Nanobody variants against a Bacillaceae ABC transporter

Target sequence: MKPLHEVFHNWQEKLDQDEWYFGHFFEEITTSMTSEEAFQYIPVVIQELVKLRNGFLIGEMVDFLHAVYEVANTTEIHPVLIQEKENLEGIIRKFWDEYSQQAFSEFKKSLRWK

Starting nanobody (VHH): QVQLVESGGALVQPGGSLRLSCAASGFTVSRRNMRWYRQAPGKEREWVAGISRRGGSTSYEDSVKGRFTISRDDARNTVYLQMNSLKPEDTAVYYCAAGFFGVSRDVSGFHYWGQGTQVTVSS

Co-folded model of the target and the binder:
Amino acid sequence: MKPLHEVFHNWQEKLDQDEWYFGHFFEEITTSMTSEEAFQYIPVVIQELVKLRNGFLIGEMVDFLHAVYEVANTTEIHPVLIQEKENLEGIIRKFWDEYSQQAFSEFKKSLRWK
Amino acid sequence: QVQLVESGGALVQPGGSLRLSCAASGFTVSRRNMRWYRQAPGKEREWVAGISRRGGSTSYEDSVKGRFTISRDDARNTVYLQMNSLKPEDTAVYYCAAGFFGVSRDVSGFHYWGQGTQVTVSS
């Protein structure tokens, strides 16, 4: 399994050449995951998400987080989300992007997470 | 509560046109790859057309290129399939599906599906 952080390497050039770049990368990670493996992967996603300083990439990673949660097939809020909530809300506010804001709101709603 | 509801299926003569609608609730359609699949009696469900998350790039199965157009109306949270120059071979139940990544044309990776709408092309 390739490291998640590699998705960001030259991402703009890769996306310009392949509109499916993020989809290919993320699908390769999730395709073989069980529900339990997906839930255990949430901290890995959060570790990378909190480092982002680009609104577009934040939106992509919030969608990926949401997709991993769909594979996990649960509404259980992982402890790492509780620990990092203020940090997550902070980066989404600071590096504001209409898409990423909407994506995070919908993600929280899917878990009934205030 | 995520839900997809297809509508617009009907009986139509060869050469006719139909527009199918897929109304989504519980999520914003631009946040998911949206696709139309179809299934004829006794056949496997096959991919027809797709519109990508965020950027809205469209793609089509070879047999429908130039005849079918997928589109997305973010304000109505609805995806459409405009079907022109219909042929008897297009007869099938048409399904709308949503998924975050699903770059393959099979049904894997698509989490939400509608109930389907029947399209029948017959003289």
């Amino acid at each position: 399994m390739k490291p998640l952080h590699e998705v960001f390497h030259n991402w703009q050039e890769k996306l310009d050449q392949d509109e499916w770049y993020f989809g290919h990368f993320f699908e390769e990670i999730t395709t073989s995951m069980t529900s339990e493996e997906a839930f255990q992967y949430i901290p890995v996603v959060i570790q990378e998400l909190v480092k982002l300083r680009n609104g577009f990439l934040i939106g992509e990673m919030v969608d990926f987080l949401h997709a991993v949660y769909e594979v996990a097939n649960t509404t259980e809020i992982h402890p790492v989300l509780i620990q990092e909530k203020e940090n997550l809300e902070g980066i989404i506010r600071k590096f504001w992007d209409e898409y990423s804001q909407q994506a995070f709101s919908e993600f929280k709603k899917s878990l009934r997470w205030k | 509560q995520v839900q997809l509801v297809e509508s617009g299926g009907a009986l139509v003569q060869p050469g006719g046109s139909l527009r199918l609608s897929c109304a989504a609730s519980g999520f914003t359609v631009s946040r998911r790859n949206m696709r139309w699949y179809r299934q004829a009696p006794g056949k496997e469900r096959e991919w027809v057309a797709g519109i990508s998350r965020r950027g809205g790039s469209t793609s089509y199965e070879d047999s429908v290129k130039g005849r079918f157009t997928i589109s997305r109306d973010d304000a109505r949270n609805t995806v459409y399939l405009q079907m022109n120059s219909l042929k008897p071979e297009d007869t099938a139940v048409y399904y709308c599906a949503a998924g975050f990544f699903g770059v393959s044309r099979d049904v894997s990776g698509f989490h939400y599906w509608g109930q389907g709408t029947q399209v029948t092309v017959s003289s």

The site on this ABC transporter is mostly helical and mixes acidic residues (E27, E60, D63, E70, E106) with aromatic ones (W20, F26, F56, F64, Y99). All three binder CDR loops reach it. Numbering is sequential along each chain and follows no antibody scheme, and replacements are always in the binder. Structures and binding effects alike are computed, not measured, and may be mistaken.

With R32Q in CDR1 and F100K and F101T in CDR3, the complex is predicted to form far less readily. In the starting baseline, binder R32 pairs with target E70, while the phenylalanines cover target residues including F26, F64, H66 and A67. The variant cannot be placed reliably, so lost packing and charge pairing are only possible causes.

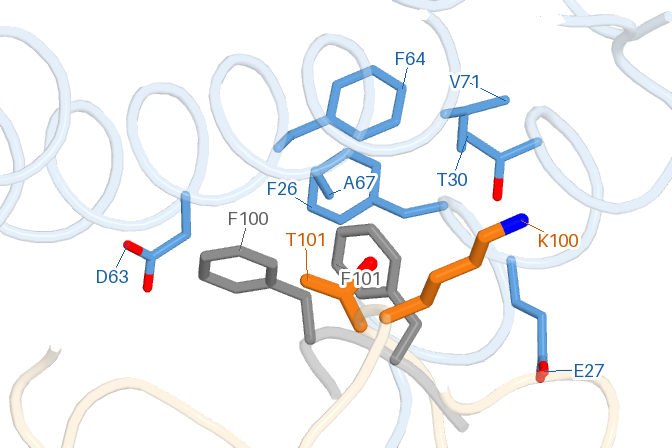
F100K and F101T overlaid on the baseline pose near target F26, D63, F64 and A67, with old side chains gray, new ones orange and target residues blue. Throughout, dashed lines are the polar contacts of just the one model drawn; a bond that most other predictions lack is treated as absent in the text.

For predicted binding, G55L in CDR2 with H111R in CDR3 is beneficial. Binder G55 has no lasting contact, whereas leucine rests against target L15 and F56. Binder H111 only grazes target E70, whereas arginine lies against it and hydrogen-bonds to its backbone. Both the nonpolar contact and a positive charge beside an acid could help, and the pair joins the baseline.

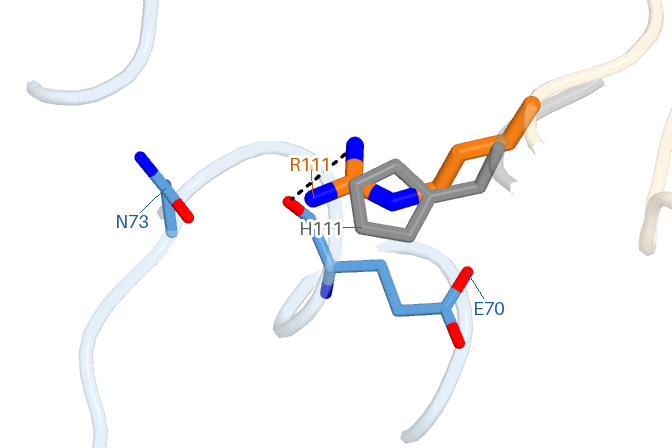
H111R beside target E70 and N73.

The variant carrying R31I, R32L, F100W and G102N is a much weaker predicted binder, with no dependable pose. Binder R31 normally forms salt bridges to target D63 and E106 and a hydrogen bond to H66, none of which isoleucine can make. That loss is a plausible cause, though it cannot be separated from the other changes.

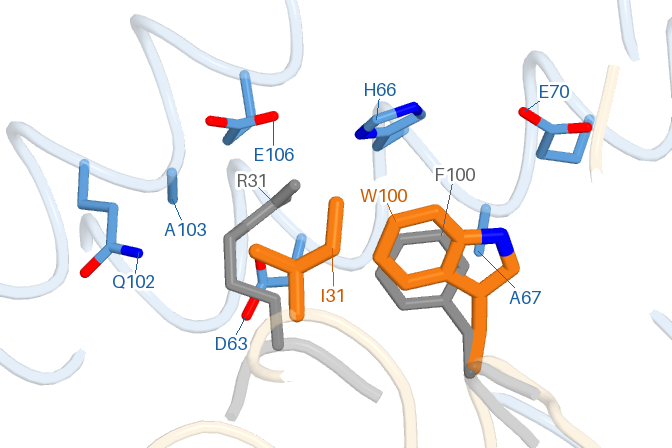
R31I and F100W among target D63, H66, E70 and E106.

The set R54Y, S104N and Y112F is predicted to underperform the baseline by a wide margin. In CDR2, R54 pairs with target E60 and D97 and hydrogen-bonds to the F56 backbone, but tyrosine retains only the contact with target Y99. Binder N104 and F112 meet target E27 and E70, respectively, which apparently does not make up for the lost charge pairing.

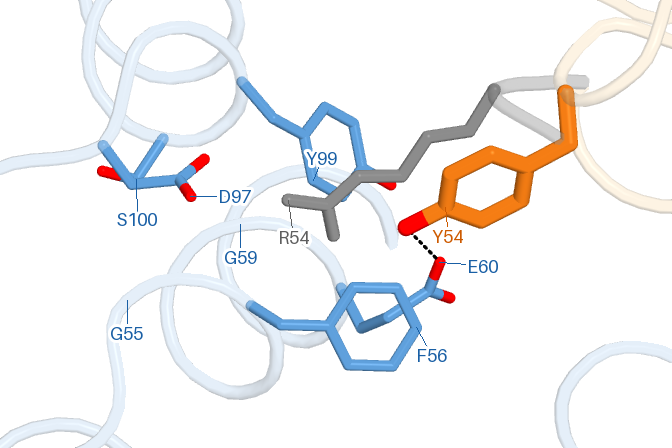
R54Y near target F56, E60, D97 and Y99.

The binder receives T28S, S30I and G109A, and the predicted outcome is an improvement. In CDR1, S28 keeps the hydrogen bonding to target E106 and also reaches Q102. Binder I30 settles against target Y99, which serine hardly met, plausibly giving that ring a better nonpolar partner. Binder A109 only brushes target E27. All three replacements carry forward.

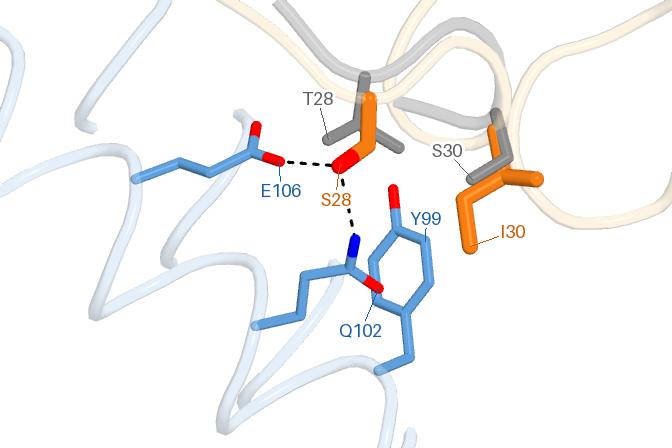
T28S and S30I beside target Y99, Q102 and E106.

With R31P, R54G, F101L and V103Y, the modelled complex forms far less readily, and its arrangement is uncertain. The variant removes arginines that pair with target E60, D63, D97 and E106. It also puts a large ring where binder V103 fits against target W20, G23 and H24, so both lost charge and crowding may contribute.

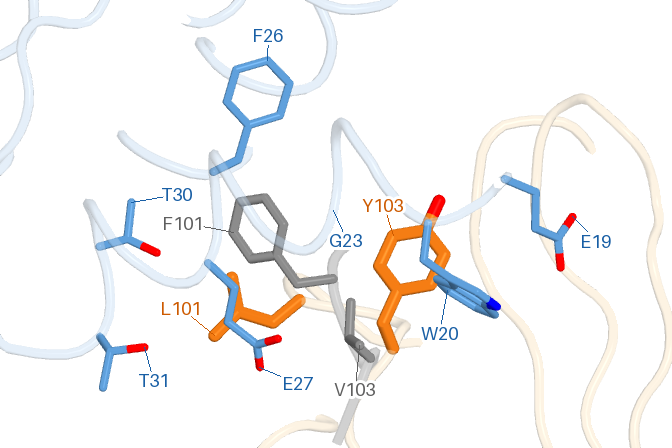
V103Y and F101L overlaid on the baseline pose near target W20, G23, F26 and E27.

Combining S52R, R54I and F101D is very harmful to predicted binding, and no trustworthy pose emerges. Isoleucine cannot reproduce the salt bridges of binder R54. Aspartate replaces a ring lying against target F26, F64 and A67 with a negative charge, probably a poor fit for a nonpolar patch bordered by acids.

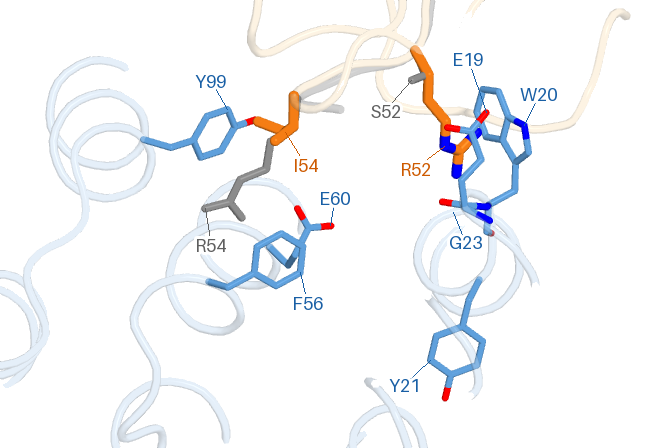
R54I and S52R overlaid on the baseline pose near target E19, W20, F56 and E60.

The variant with N33V and G102A is predicted to bind about as well as the baseline, which stays unchanged. Binder V33 leans on target W20 as asparagine did, and A102 turns a glancing contact with target E27 into a backbone hydrogen bond. Both positions seem to accept small nonpolar side chains.

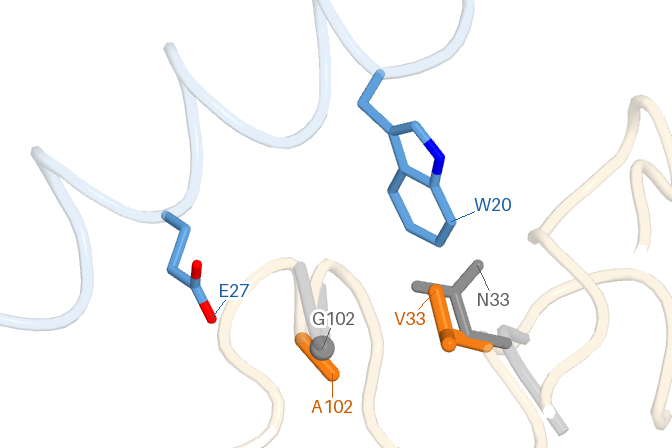
G102A and N33V beside target W20 and E27.

The set S52Y, R54D and S104T falls far below the baseline in predicted binding. Aspartate puts a negative charge where binder R54 paired with target E60 and D97, and tyrosine adds bulk where S52 met target W20. Repulsion is a reasonable inference, but there is no reliable pose to confirm it.

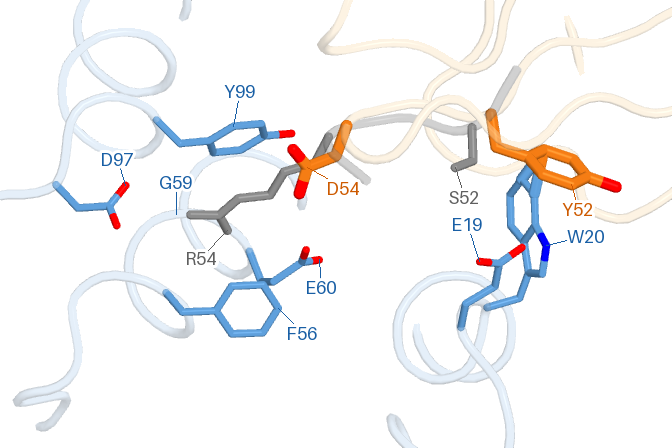
R54D and S52Y near target W20, F56, E60 and D97.

The replacements S28T, L55G and R111H restore starting residues, and predicted binding declines. Binder T28 lacks the hydrogen bond to target Q102, and glycine gives up the packing against target L15 and F56. Histidine loses the salt bridge to target E70 and the hydrogen bond to N73 that R111 makes in this baseline. The result supports the baseline residues as a group.

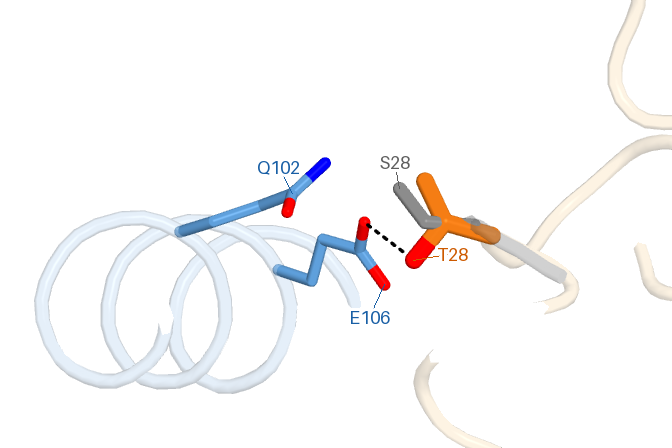
S28T beside target Q102 and E106.

With F100Q and F101V, the complex is expected to form about as readily, and the baseline stands. Binder Q100 loses contact with target D63 and H66 but stays against A67 and E70, hydrogen-bonding to the latter. The smaller V101 still reaches target F26 and A67. Neither ring appears essential when the substitutes keep some packing.

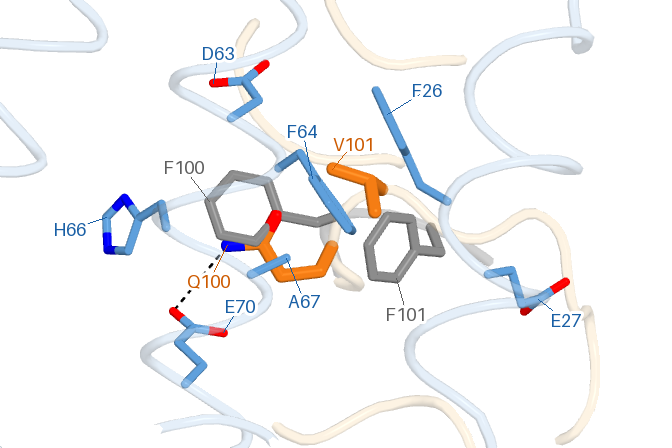
F101V and F100Q among target F26, D63, A67 and E70.

For computed binding, R32Y with F100K is very harmful. Binder Y32 trades a salt bridge with target E70 for a hydrogen bond and packing. Binder K100 pairs with target D63, while binder R31 loses its bonds to D63 and H66. Lysine may be competing with that arginine. Both variants containing F100K fare badly, but neither tests it alone.

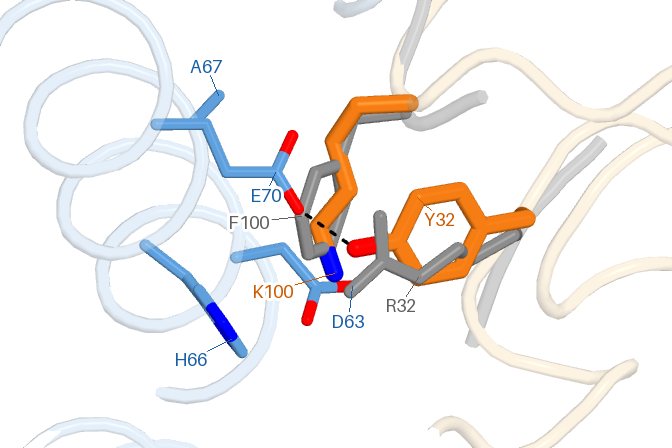
F100K and R32Y beside target D63, H66, A67 and E70.

The variant with I30K, R35L and S52R is predicted to be about equally effective and is not carried forward. Binder K30 stays on target Y99 and hydrogen-bonds to Q102, while R52 keeps target W20 and adds a salt bridge to E19. Binder L35 loses only a faint contact with W20. The contacts do not explain the lack of a gain.

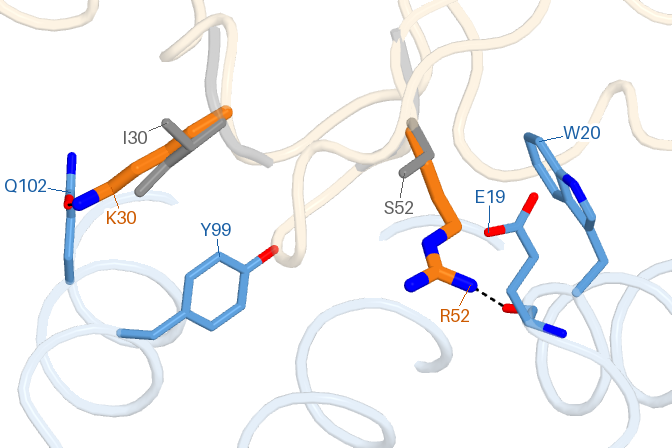
S52R and I30K near target E19, W20, Y99 and Q102.

The set R32L, N33V, G99A and G102A outperforms the baseline in predicted binding and takes its place. Binder L32 gives up the salt bridge to target E70, and neither it nor A99 holds a target contact. Binder V33 stays on target W20, A102 skims W20 and E27, and binder F27 newly rests on target H66 and S110. Since N33V with G102A was neutral, R32L or G99A probably contributes, perhaps by adjusting the loops.

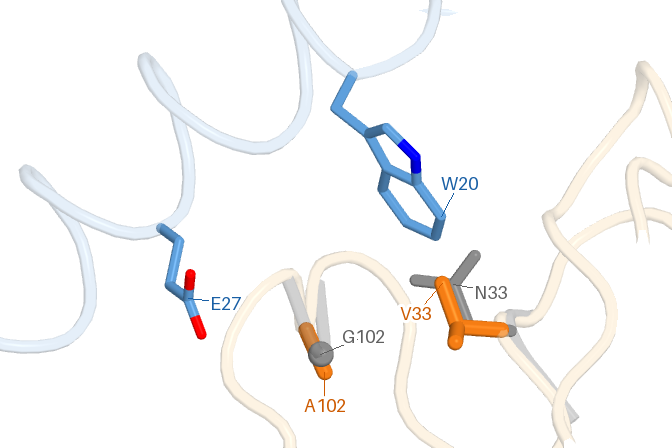
N33V and G102A next to target W20 and E27.

The binder takes F27Q and S52N, with essentially no change in predicted binding, so the baseline remains. Glutamine loses the ring's packing against target H66 and S110, while N52 sits on target W20 as serine did. Binder S104 gains a backbone hydrogen bond to target E27, which may offset the loss, or the ring may simply add little.

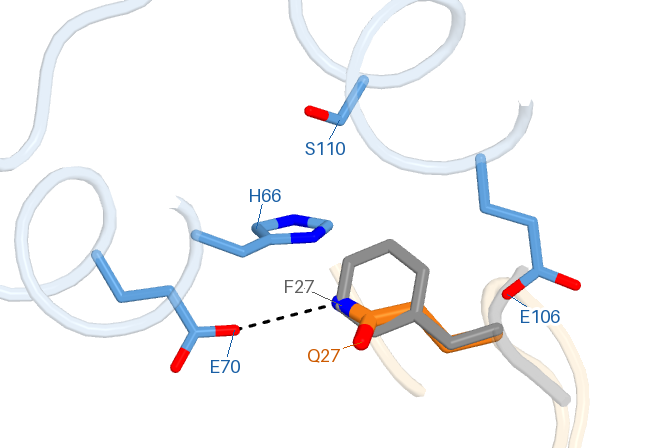
F27Q near target H66, E70, E106 and S110.

With S28E and V103N, the complex is predicted to form far less readily. Binder E28 brings a negative charge close to target E106, where serine made hydrogen bonds, and binder R31 loses its salt bridge to that acid. Binder N103 hydrogen-bonds to target H24 but no longer covers W20 and G23. Repulsion, lost nonpolar contact or both may be responsible.

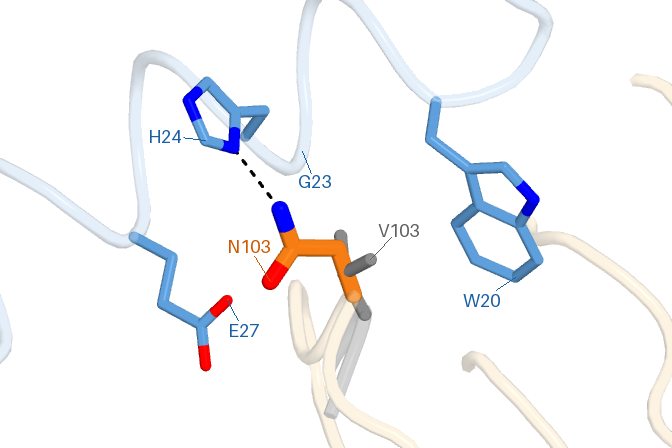
V103N among target W20, G23, H24 and E27.

The best design overall carries T28S, S30I, R32L, N33V, G55L, G99A, G102A, G109A and H111R. It is predicted to bind far better than the starting nanobody, and its interface is modelled with confidence.

Final sequence: QVQLVESGGALVQPGGSLRLSCAASGFSVIRLVMRWYRQAPGKEREWVAGISRRLGSTSYEDSVKGRFTISRDDARNTVYLQMNSLKPEDTAVYYCAAAFFAVSRDVSAFRYWGQGTQVTVSS

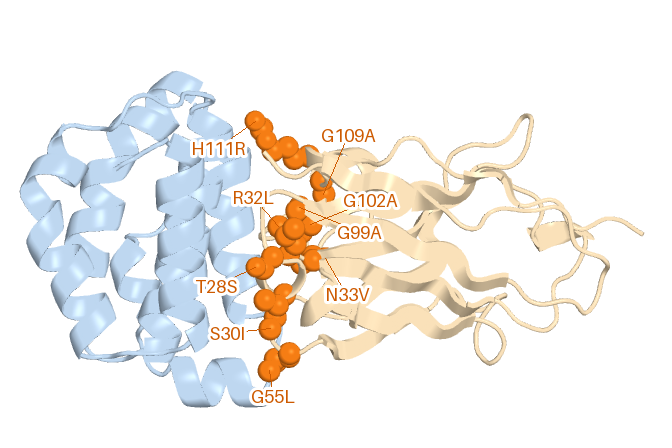
The final complex, with the target pale blue, the binder pale orange and side chains that differ from the start as orange spheres.

The predictions favor a binder that meets this target's acids with well-placed arginines: R31 for target D63 and E106, R53 for E60 and D63, and R54 for E60 and D97. Every variant lacking R31 or R54 fares far worse, though always alongside other replacements, and R53 is untested. Positive charge is not useful everywhere, since binder R32 is dispensable and R52 brings no evident gain.

Around these arginines, the predictions favor a small hydrogen-bonding side chain at binder position 28, aliphatic ones at 30, 55 and 103, and arginine at 111 beside target E70. Binder positions 100 and 101 appear to need side chains that pack around target A67, whether phenylalanines or the glutamine and valine pair. Judging from combined replacements, the choices to avoid are acids at binder positions 28, 54 and 101, lysine at 100, and tyrosine or asparagine at 103.